Nanobody designs against transcription elongation factor 1 homolog

The target was transcription elongation factor 1 homolog from Euteleosteomorpha, a small zinc-binding protein associated with transcribing RNA polymerase II.

Target sequence: KAHEPTHSMGRRKSKRKPPPKKKLTGNLDTQFTCPFCNHEKSCDVKMERTRNTGIISCTVCLEEFQTPITYLSEPVDVYSDWIDACEAANQ

The site combined loop residues (Phe36, Cys37 and Thr59 to Cys61), a strand running from Leu62 to Phe65, and a helical face made of Trp82, Ala85, Cys86, Ala89 and Asn90. The binder was a 112-residue nanobody, numbered here sequentially along its chain, as is the target.

Starting nanobody: EVQLVESGGGLVQAGGSLRLSCVASGIGANLNRAAWYRQPPGNERDWVATIKDEEIRYADSVKGRFTVSRDNAKNTLYLQMNSLEPEDTATYYCWDMSERIWGQGTLVTVSS

Backbone model:
Amino acid sequence: KAHEPTHSMGRRKSKRKPPPKKKLTGNLDTQFTCPFCNHEKSCDVKMERTRNTGIISCTVCLEEFQTPITYLSEPVDVYSDWIDACEAANQ
Amino acid sequence: EVQLVESGGGLVQAGGSLRLSCVASGIGANLNRAAWYRQPPGNERDWVATIKDEEIRYADSVKGRFTVSRDNAKNTLYLQMNSLEPEDTATYYCWDMSERIWGQGTLVTVSS
Repeated sequence: KAHEPTHSMGRRKSKRKPPPKKKLTGNLDTQFTCPFCNHEKSCDVKMERTRNTGIISCTVCLEEFQTPITYLSEPVDVYSDWIDACEAANQ
Repeated sequence: EVQLVESGGGLVQAGGSLRLSCVASGIGANLNRAAWYRQPPGNERDWVATIKDEEIRYADSVKGRFTVSRDNAKNTLYLQMNSLEPEDTATYYCWDMSERIWGQGTLVTVSS
């Protein structure tokens, strides 16, 4: 995100301690509530960056969605795209 | 355009059985990835069962009583409902996961 807080004491070379967010794919903290079956923490996000594709699926009801991603995308962006697609299908 | 049409709903006494059908039509229509949902009167739509390729899943509230099956030759998805309870009263909807479309629904009323 473009507005991350600047840490005045912690200004280090970024290559020495890169943010770990790229390693959190599939982490329990990124699991979401399924918009179809409403089970909490049932959805897993897979960020396939070599294919520029984010894939989210529910382990309970098996609903699945995939959407294009960029190098800046996060699991929550994939989930947001899924919610938007669900809203479009109801129209 | 793909369309889904549910049928088989009606009034049934508690303990009874019904079989619902969902017929898919249109170019490219199939039910390889499909699901049943239900909406009780005045309530939110609830997931009932999914058939995704060869994998089948059921909501806990219907396991052992409901069975989903598919007849690919007829492009039809079935929901066999046994041991019906008044709490199963709802409009039942077919959902095509691939086309992301709903059917129009078929009403099931279970009387005590």

All structures and binding effects described here were computed, and none is an experimental finding.

In the starting model, the nanobody's framework residues Tyr37 and Trp47 lay against the target's loops, while Trp102 hydrogen-bonded to target Asn90. CDR2 met the loop and strand from Thr59 to Glu64, and CDR3 reached across the strand and helix. Each design was made from the best one so far, called the parent, and compared with it. Mutated positions always belong to the nanobody.

The first design changed Arg100 to Tyr in CDR3, and predicted affinity increased. Arginine had only grazed the target around Phe36, the strand and the helix. Tyrosine packed against target Phe36 and Ala85 and hydrogen-bonded to Trp82 and the backbone of Glu64. A rigid ring probably suited this largely nonpolar patch better than a flexible, charged chain. This design became the parent.

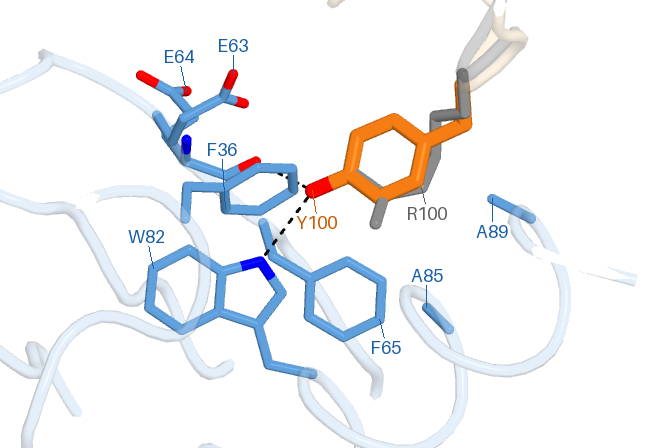
Arg100 to Tyr near target Phe36, Glu64, Trp82 and Ala85, with the old side chain in gray, the new one in orange and target residues in blue. These views use one predicted model apiece and draw its polar contacts as dashes; the text follows the consensus of the predictions, so the two can differ.

The next design combined Asn32 to Asp and Arg33 to Lys in CDR1 with Tyr100 to Arg, and the model found it less likely to bind. Neither residue at 32 held a steady contact. Lys33 formed a salt bridge with target Glu64, which Arg33 had only brushed, but Arg100 gave up the tyrosine's packing and hydrogen bonds. That loss was the likeliest cause, although the three mutations were not separated.

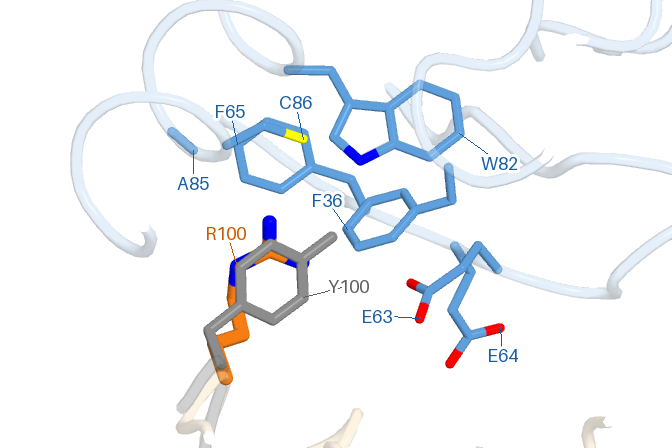
Tyr100 to Arg, shown with target Phe36, Glu64, Trp82 and Ala85.

With Asn32 to Leu, Arg33 to Lys and Tyr100 to Arg together, predicted affinity decreased. Leu32 stayed clear of the target, and Lys33 again paired with target Glu64. This time Arg100 rested against target Phe65, and the nanobody's Thr50 gained packing on Cys61. These gains apparently did not make up for removing the tyrosine, which remained in the parent.

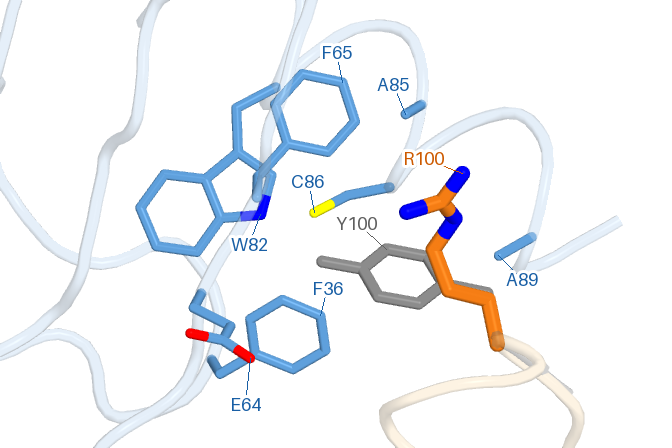
Tyr100 to Arg beside target Phe36, Phe65, Trp82 and Ala85.

Changing Tyr100 to Ile made the nanobody far less likely to bind, by the model. No reliable bound arrangement emerged, so there were no new contacts to inspect. Isoleucine is nonpolar, but it is shorter, branches near the backbone and has no hydroxyl. Hydrophobicity alone was evidently not enough to bridge target Phe36 and the helix.

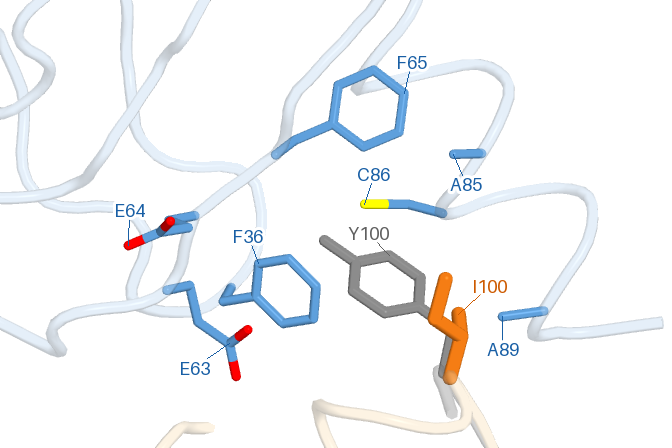
Tyr100 to Ile laid onto the parent's pose, with target Phe36, Phe65 and Ala85.

Thr50 to Val, in CDR2, lowered predicted affinity. Threonine had hydrogen-bonded to the backbone of target Cys61. Valine packed on target Leu62 instead, and the nanobody's Lys52 gained packing on Glu64. Because valine has nearly the same shape as threonine, with a methyl in place of the hydroxyl, the result suggested that the hydrogen bond was worth more than the added packing.

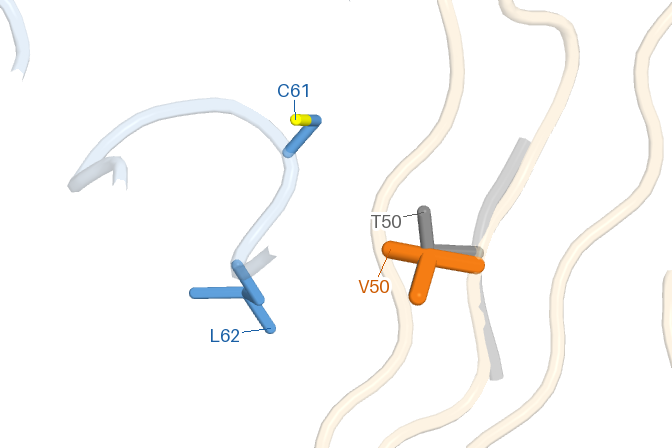
Thr50 to Val next to target Cys61 and Leu62.

When Met97 was changed to Asn in CDR3, predicted affinity fell sharply. Methionine had lain against target Glu63, whereas the variant could not be placed on the target with confidence. In this parent, a shorter polar side chain may have been unable to replace that packing.

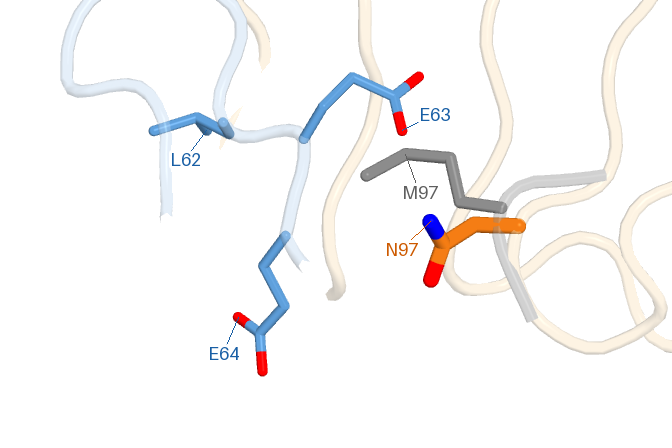
Met97 to Asn superimposed on the parent's pose, near target Leu62, Glu63 and Glu64.

Ala34 to Val, in CDR1, made the nanobody more likely to bind, by the model. Neither side chain touched the target steadily, so direct contacts did not explain the gain. The larger residue may have filled space within the nanobody and steadied neighboring loops. Val34 was carried forward. In this new parent, Arg33 formed a salt bridge with target Glu64, and Tyr100 also packed on target Phe65 and Ala89.

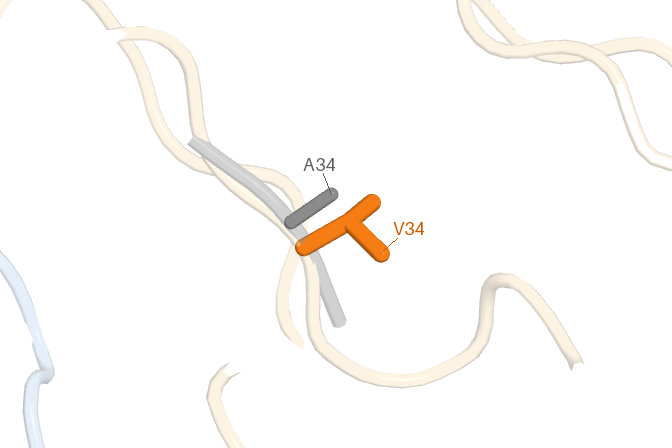
Ala34 to Val, with no target residue close enough to be drawn.

Lys52 to Ser, Met97 to Lys and Tyr100 to Val were then made together, and predicted affinity decreased greatly. The model found no convincing complex. In the parent, Lys52 had packed on target Leu62 and Glu64, hydrogen-bonded to the Leu62 backbone and formed a salt bridge with Glu64. Serine has neither the reach nor the charge to do the same. The methionine on target Glu63 and the ring by the helix were removed too, so no single mutation could be blamed.

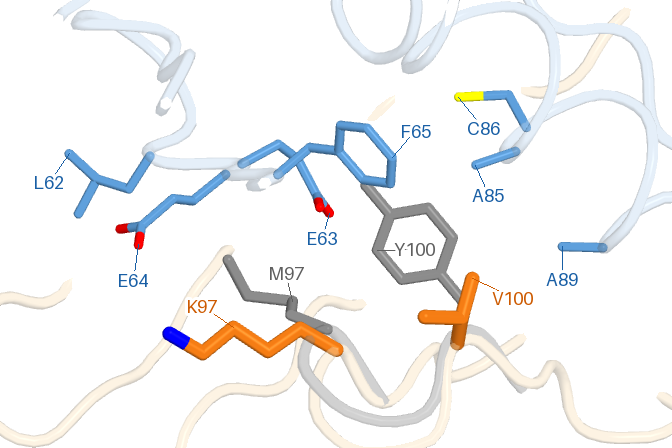
Tyr100 to Val and Met97 to Lys laid onto the parent's pose, with target Glu63, Glu64, Phe65 and Ala85.

With Arg33 to Lys alone, predicted affinity was essentially unchanged. Both side chains formed a salt bridge with target Glu64, so either long, positive residue seemed to serve. This also supported the view that Lys33 had not caused the losses in the earlier combinations. The parent kept its arginine.

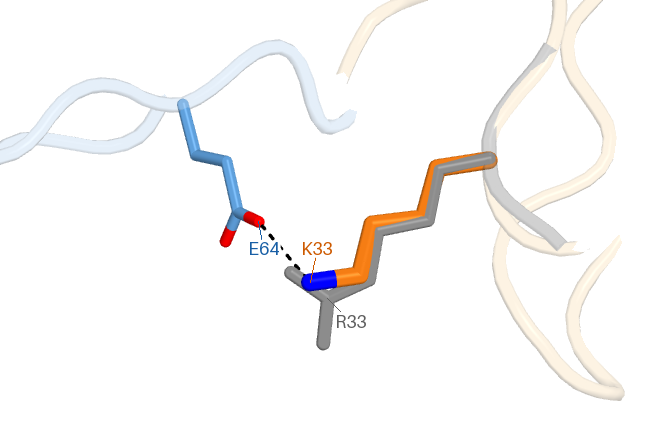
Arg33 to Lys opposite target Glu64.

Replacing Tyr100 with Trp left the design less likely to bind, by the model. Tryptophan packed broadly, on target Phe36, Phe65, Trp82, Ala85, Cys86 and Ala89, but made neither of the tyrosine's hydrogen bonds. Elsewhere, the nanobody's Trp95 lost its packing on target Ala89, and Trp102 lost its hydrogen bond to Asn90. The larger ring may have displaced its neighbors from the helix, costing more than it added.

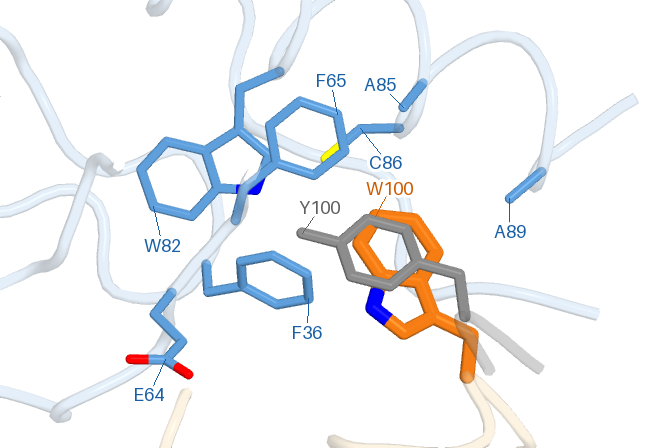
Tyr100 to Trp among target Phe36, Phe65, Trp82, Ala85, Cys86 and Ala89.

Arg57 to Phe, in CDR2, brought a large decrease in predicted affinity. Arginine had hydrogen-bonded to the backbone of target Thr59 and Val60 while lying against Leu62. With phenylalanine, the binding mode became uncertain. A ring could in principle cover the leucine, but it cannot donate hydrogen bonds to the loop's carbonyls, which was probably the important loss.

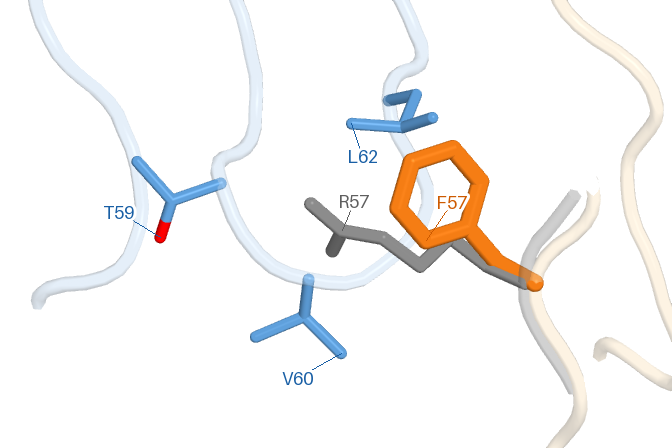
Arg57 to Phe superimposed on the parent's pose, beside target Thr59, Val60 and Leu62.

The following design combined Asn32 to Asp, Met97 to Asn and Tyr100 to Phe, and predicted affinity increased. Position 32 still made no steady contact. Asn97 exchanged the methionine's packing on target Glu63 for a hydrogen bond to the backbone of Glu64. Phe100 packed on target Phe65, Ala85 and Cys86, without the tyrosine's hydrogen bonds or its packing on Phe36 and Ala89. The nanobody's Lys52 lost its hydrogen bond to the Leu62 backbone.

Asn97 had fared very poorly by itself in an earlier parent, so its effect appeared to depend on its surroundings. One possibility was that removing the tyrosine hydroxyl freed the Glu64 backbone for asparagine. However, Asp32 and Val34 also distinguished the two designs, and the gain could not be assigned to any one mutation. All three mutations passed into the new parent.

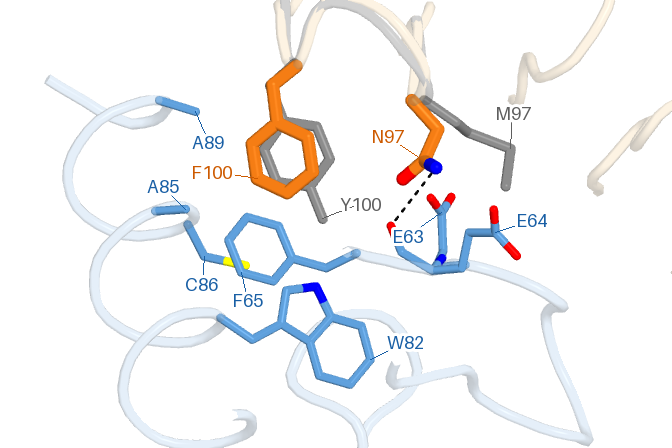
Tyr100 to Phe and Met97 to Asn, with target Glu63, Glu64, Phe65, Ala85 and Cys86.

After Asn97 was changed to Ser, the nanobody was much less likely to bind, by the model. Serine hydrogen-bonded to target Glu63 rather than to the backbone of Glu64. Its shorter side chain presumably could not reach the asparagine's partner, and the substitute bond did not compensate.

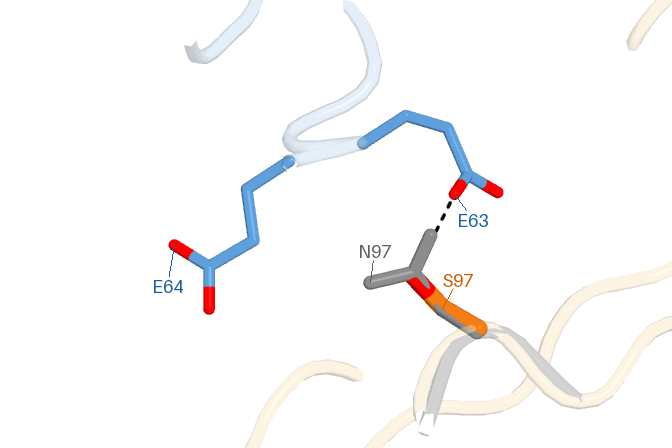
Asn97 to Ser near target Glu63 and Glu64, with the parent laid onto the variant's pose.

Trp95 to Met, at the base of CDR3, strongly reduced predicted affinity. Tryptophan had packed on target Phe36 and Ala89 and hydrogen-bonded to Glu63, linking loop, helix and strand. The variant had no well-defined position on the target. Methionine offers neither the broad flat surface nor the ring NH, and either loss could have mattered.

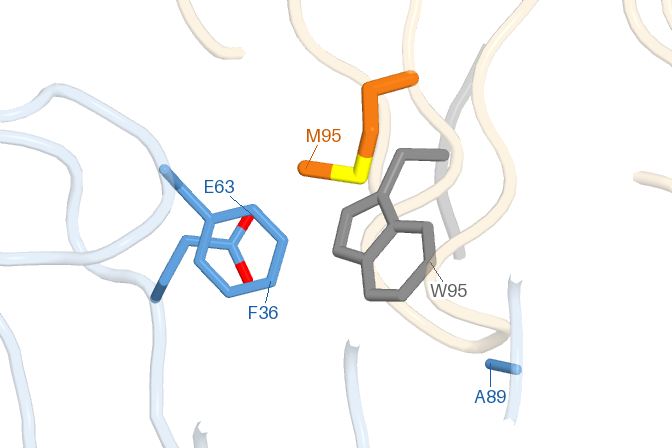
Trp95 to Met, shown with target Phe36, Glu63 and Ala89.

For Phe100 to Pro, predicted affinity dropped steeply. The phenyl ring had covered target Phe65, Ala85 and Cys86, and with proline the model settled on no trustworthy complex. Proline has little reach and constrains the backbone, so it may have both vacated the patch and distorted CDR3.

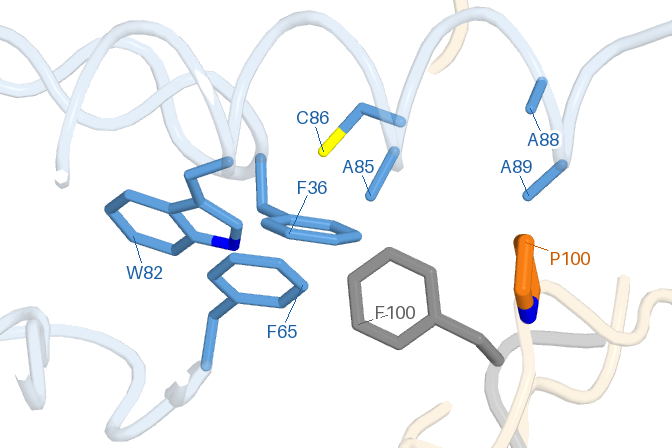
Phe100 to Pro laid onto the parent's pose, near target Phe65, Ala85 and Cys86.

Changing Arg33 to Leu decreased predicted affinity. Leucine packed against target Glu64 but could not keep the salt bridge. Other nanobody residues gained contacts: Thr50 packed on target Cys61, Asn97 hydrogen-bonded to Glu63, and Phe100 reached Ala89. Since lysine had been tolerated here, the loss most likely reflected the missing positive charge.

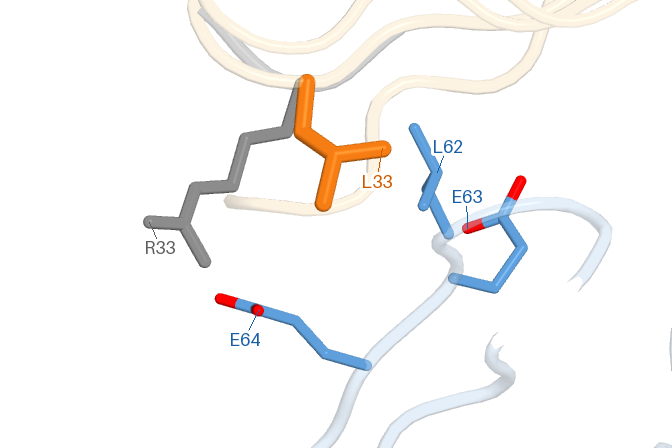
Arg33 to Leu near target Leu62, Glu63 and Glu64, with the parent laid onto the variant's pose.

Thr50 to Ile made the design far less likely to bind, by the model. Threonine's hydrogen bond to the backbone of target Cys61 was no longer possible, and the variant could not be docked reliably. Like valine, isoleucine lacks the hydroxyl. Its extra bulk may also have crowded the loop, although the two were tried in different parents.

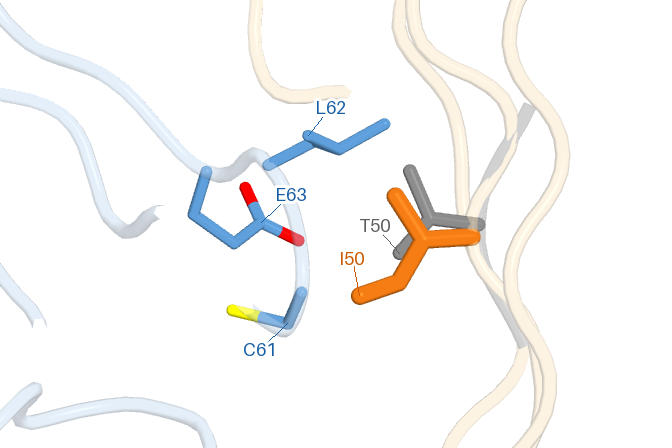
Thr50 to Ile superimposed on the parent's pose, beside target Cys61, Leu62 and Glu63.

With Asn97 to Gly, predicted affinity decreased greatly. Glycine made only glancing contact with target Glu63 and Glu64, and the hydrogen bond to the Glu64 backbone was gone. Added flexibility may have contributed, but serine and glycine together pointed to that bond as important in this parent.

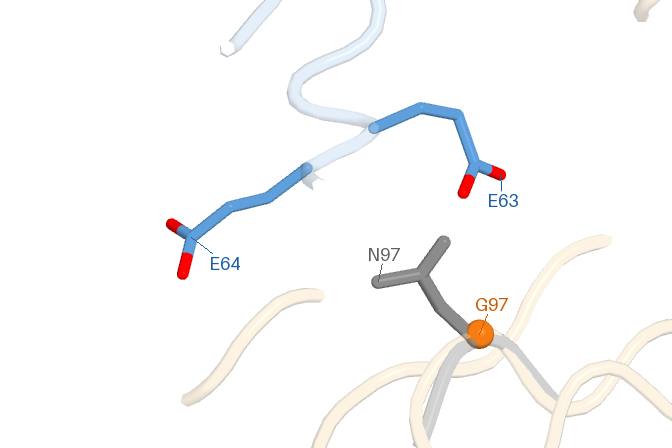
Asn97 to Gly next to target Glu63 and Glu64.

The best design overall was the one that introduced Asp32, Asn97 and Phe100 into the Val34 parent. Relative to the start, it carried Asn32 to Asp, Ala34 to Val, Met97 to Asn and Arg100 to Phe. Its predicted affinity was far higher, and its interface was modelled with confidence.

Final nanobody: EVQLVESGGGLVQAGGSLRLSCVASGIGANLDRVAWYRQPPGNERDWVATIKDEEIRYADSVKGRFTVSRDNAKNTLYLQMNSLEPEDTATYYCWDNSEFIWGQGTLVTVSS

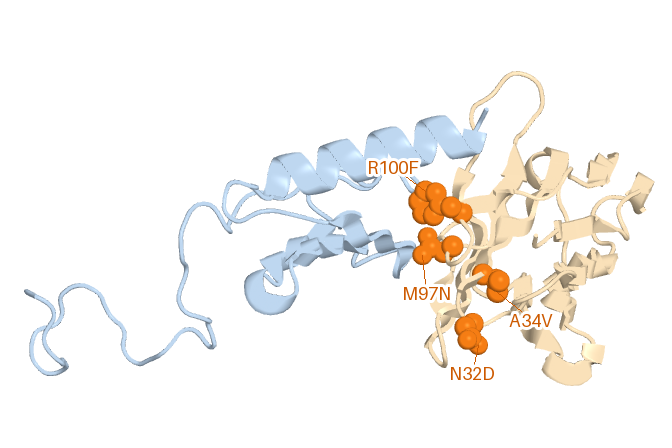
The whole final complex, with the target in pale blue, the nanobody in pale orange and the side chains that differ from the start as orange spheres.

Against this target, the predictions favored a single aromatic ring at nanobody position 100, facing target Phe65 and the helix. Tyrosine served, as did phenylalanine alongside Asp32 and Asn97, whereas arginine, tryptophan and especially isoleucine and proline did worse. They also favored Trp95, spanning target Phe36, Glu63 and Ala89, and valine over alanine at position 34, away from the interface. Framework Tyr37, Trp47 and Trp102 kept their contacts in the final model but were never varied.

Along the target's loop and strand, the predictions favored well-placed polar groups: Thr50 for the Cys61 backbone, Arg57 for the Thr59 and Val60 backbone, and arginine or lysine at 33 for Glu64. Lys52 also paired with Glu64, though it was never tested alone. Position 97 depended on context, with methionine preferred in an early Tyr100 parent and asparagine preferred to serine or glycine beside Phe100. The changes to avoid, by the model, were nonpolar replacements at 33, 50 and 57, shortening Asn97, and removing the rings at 95 and 100.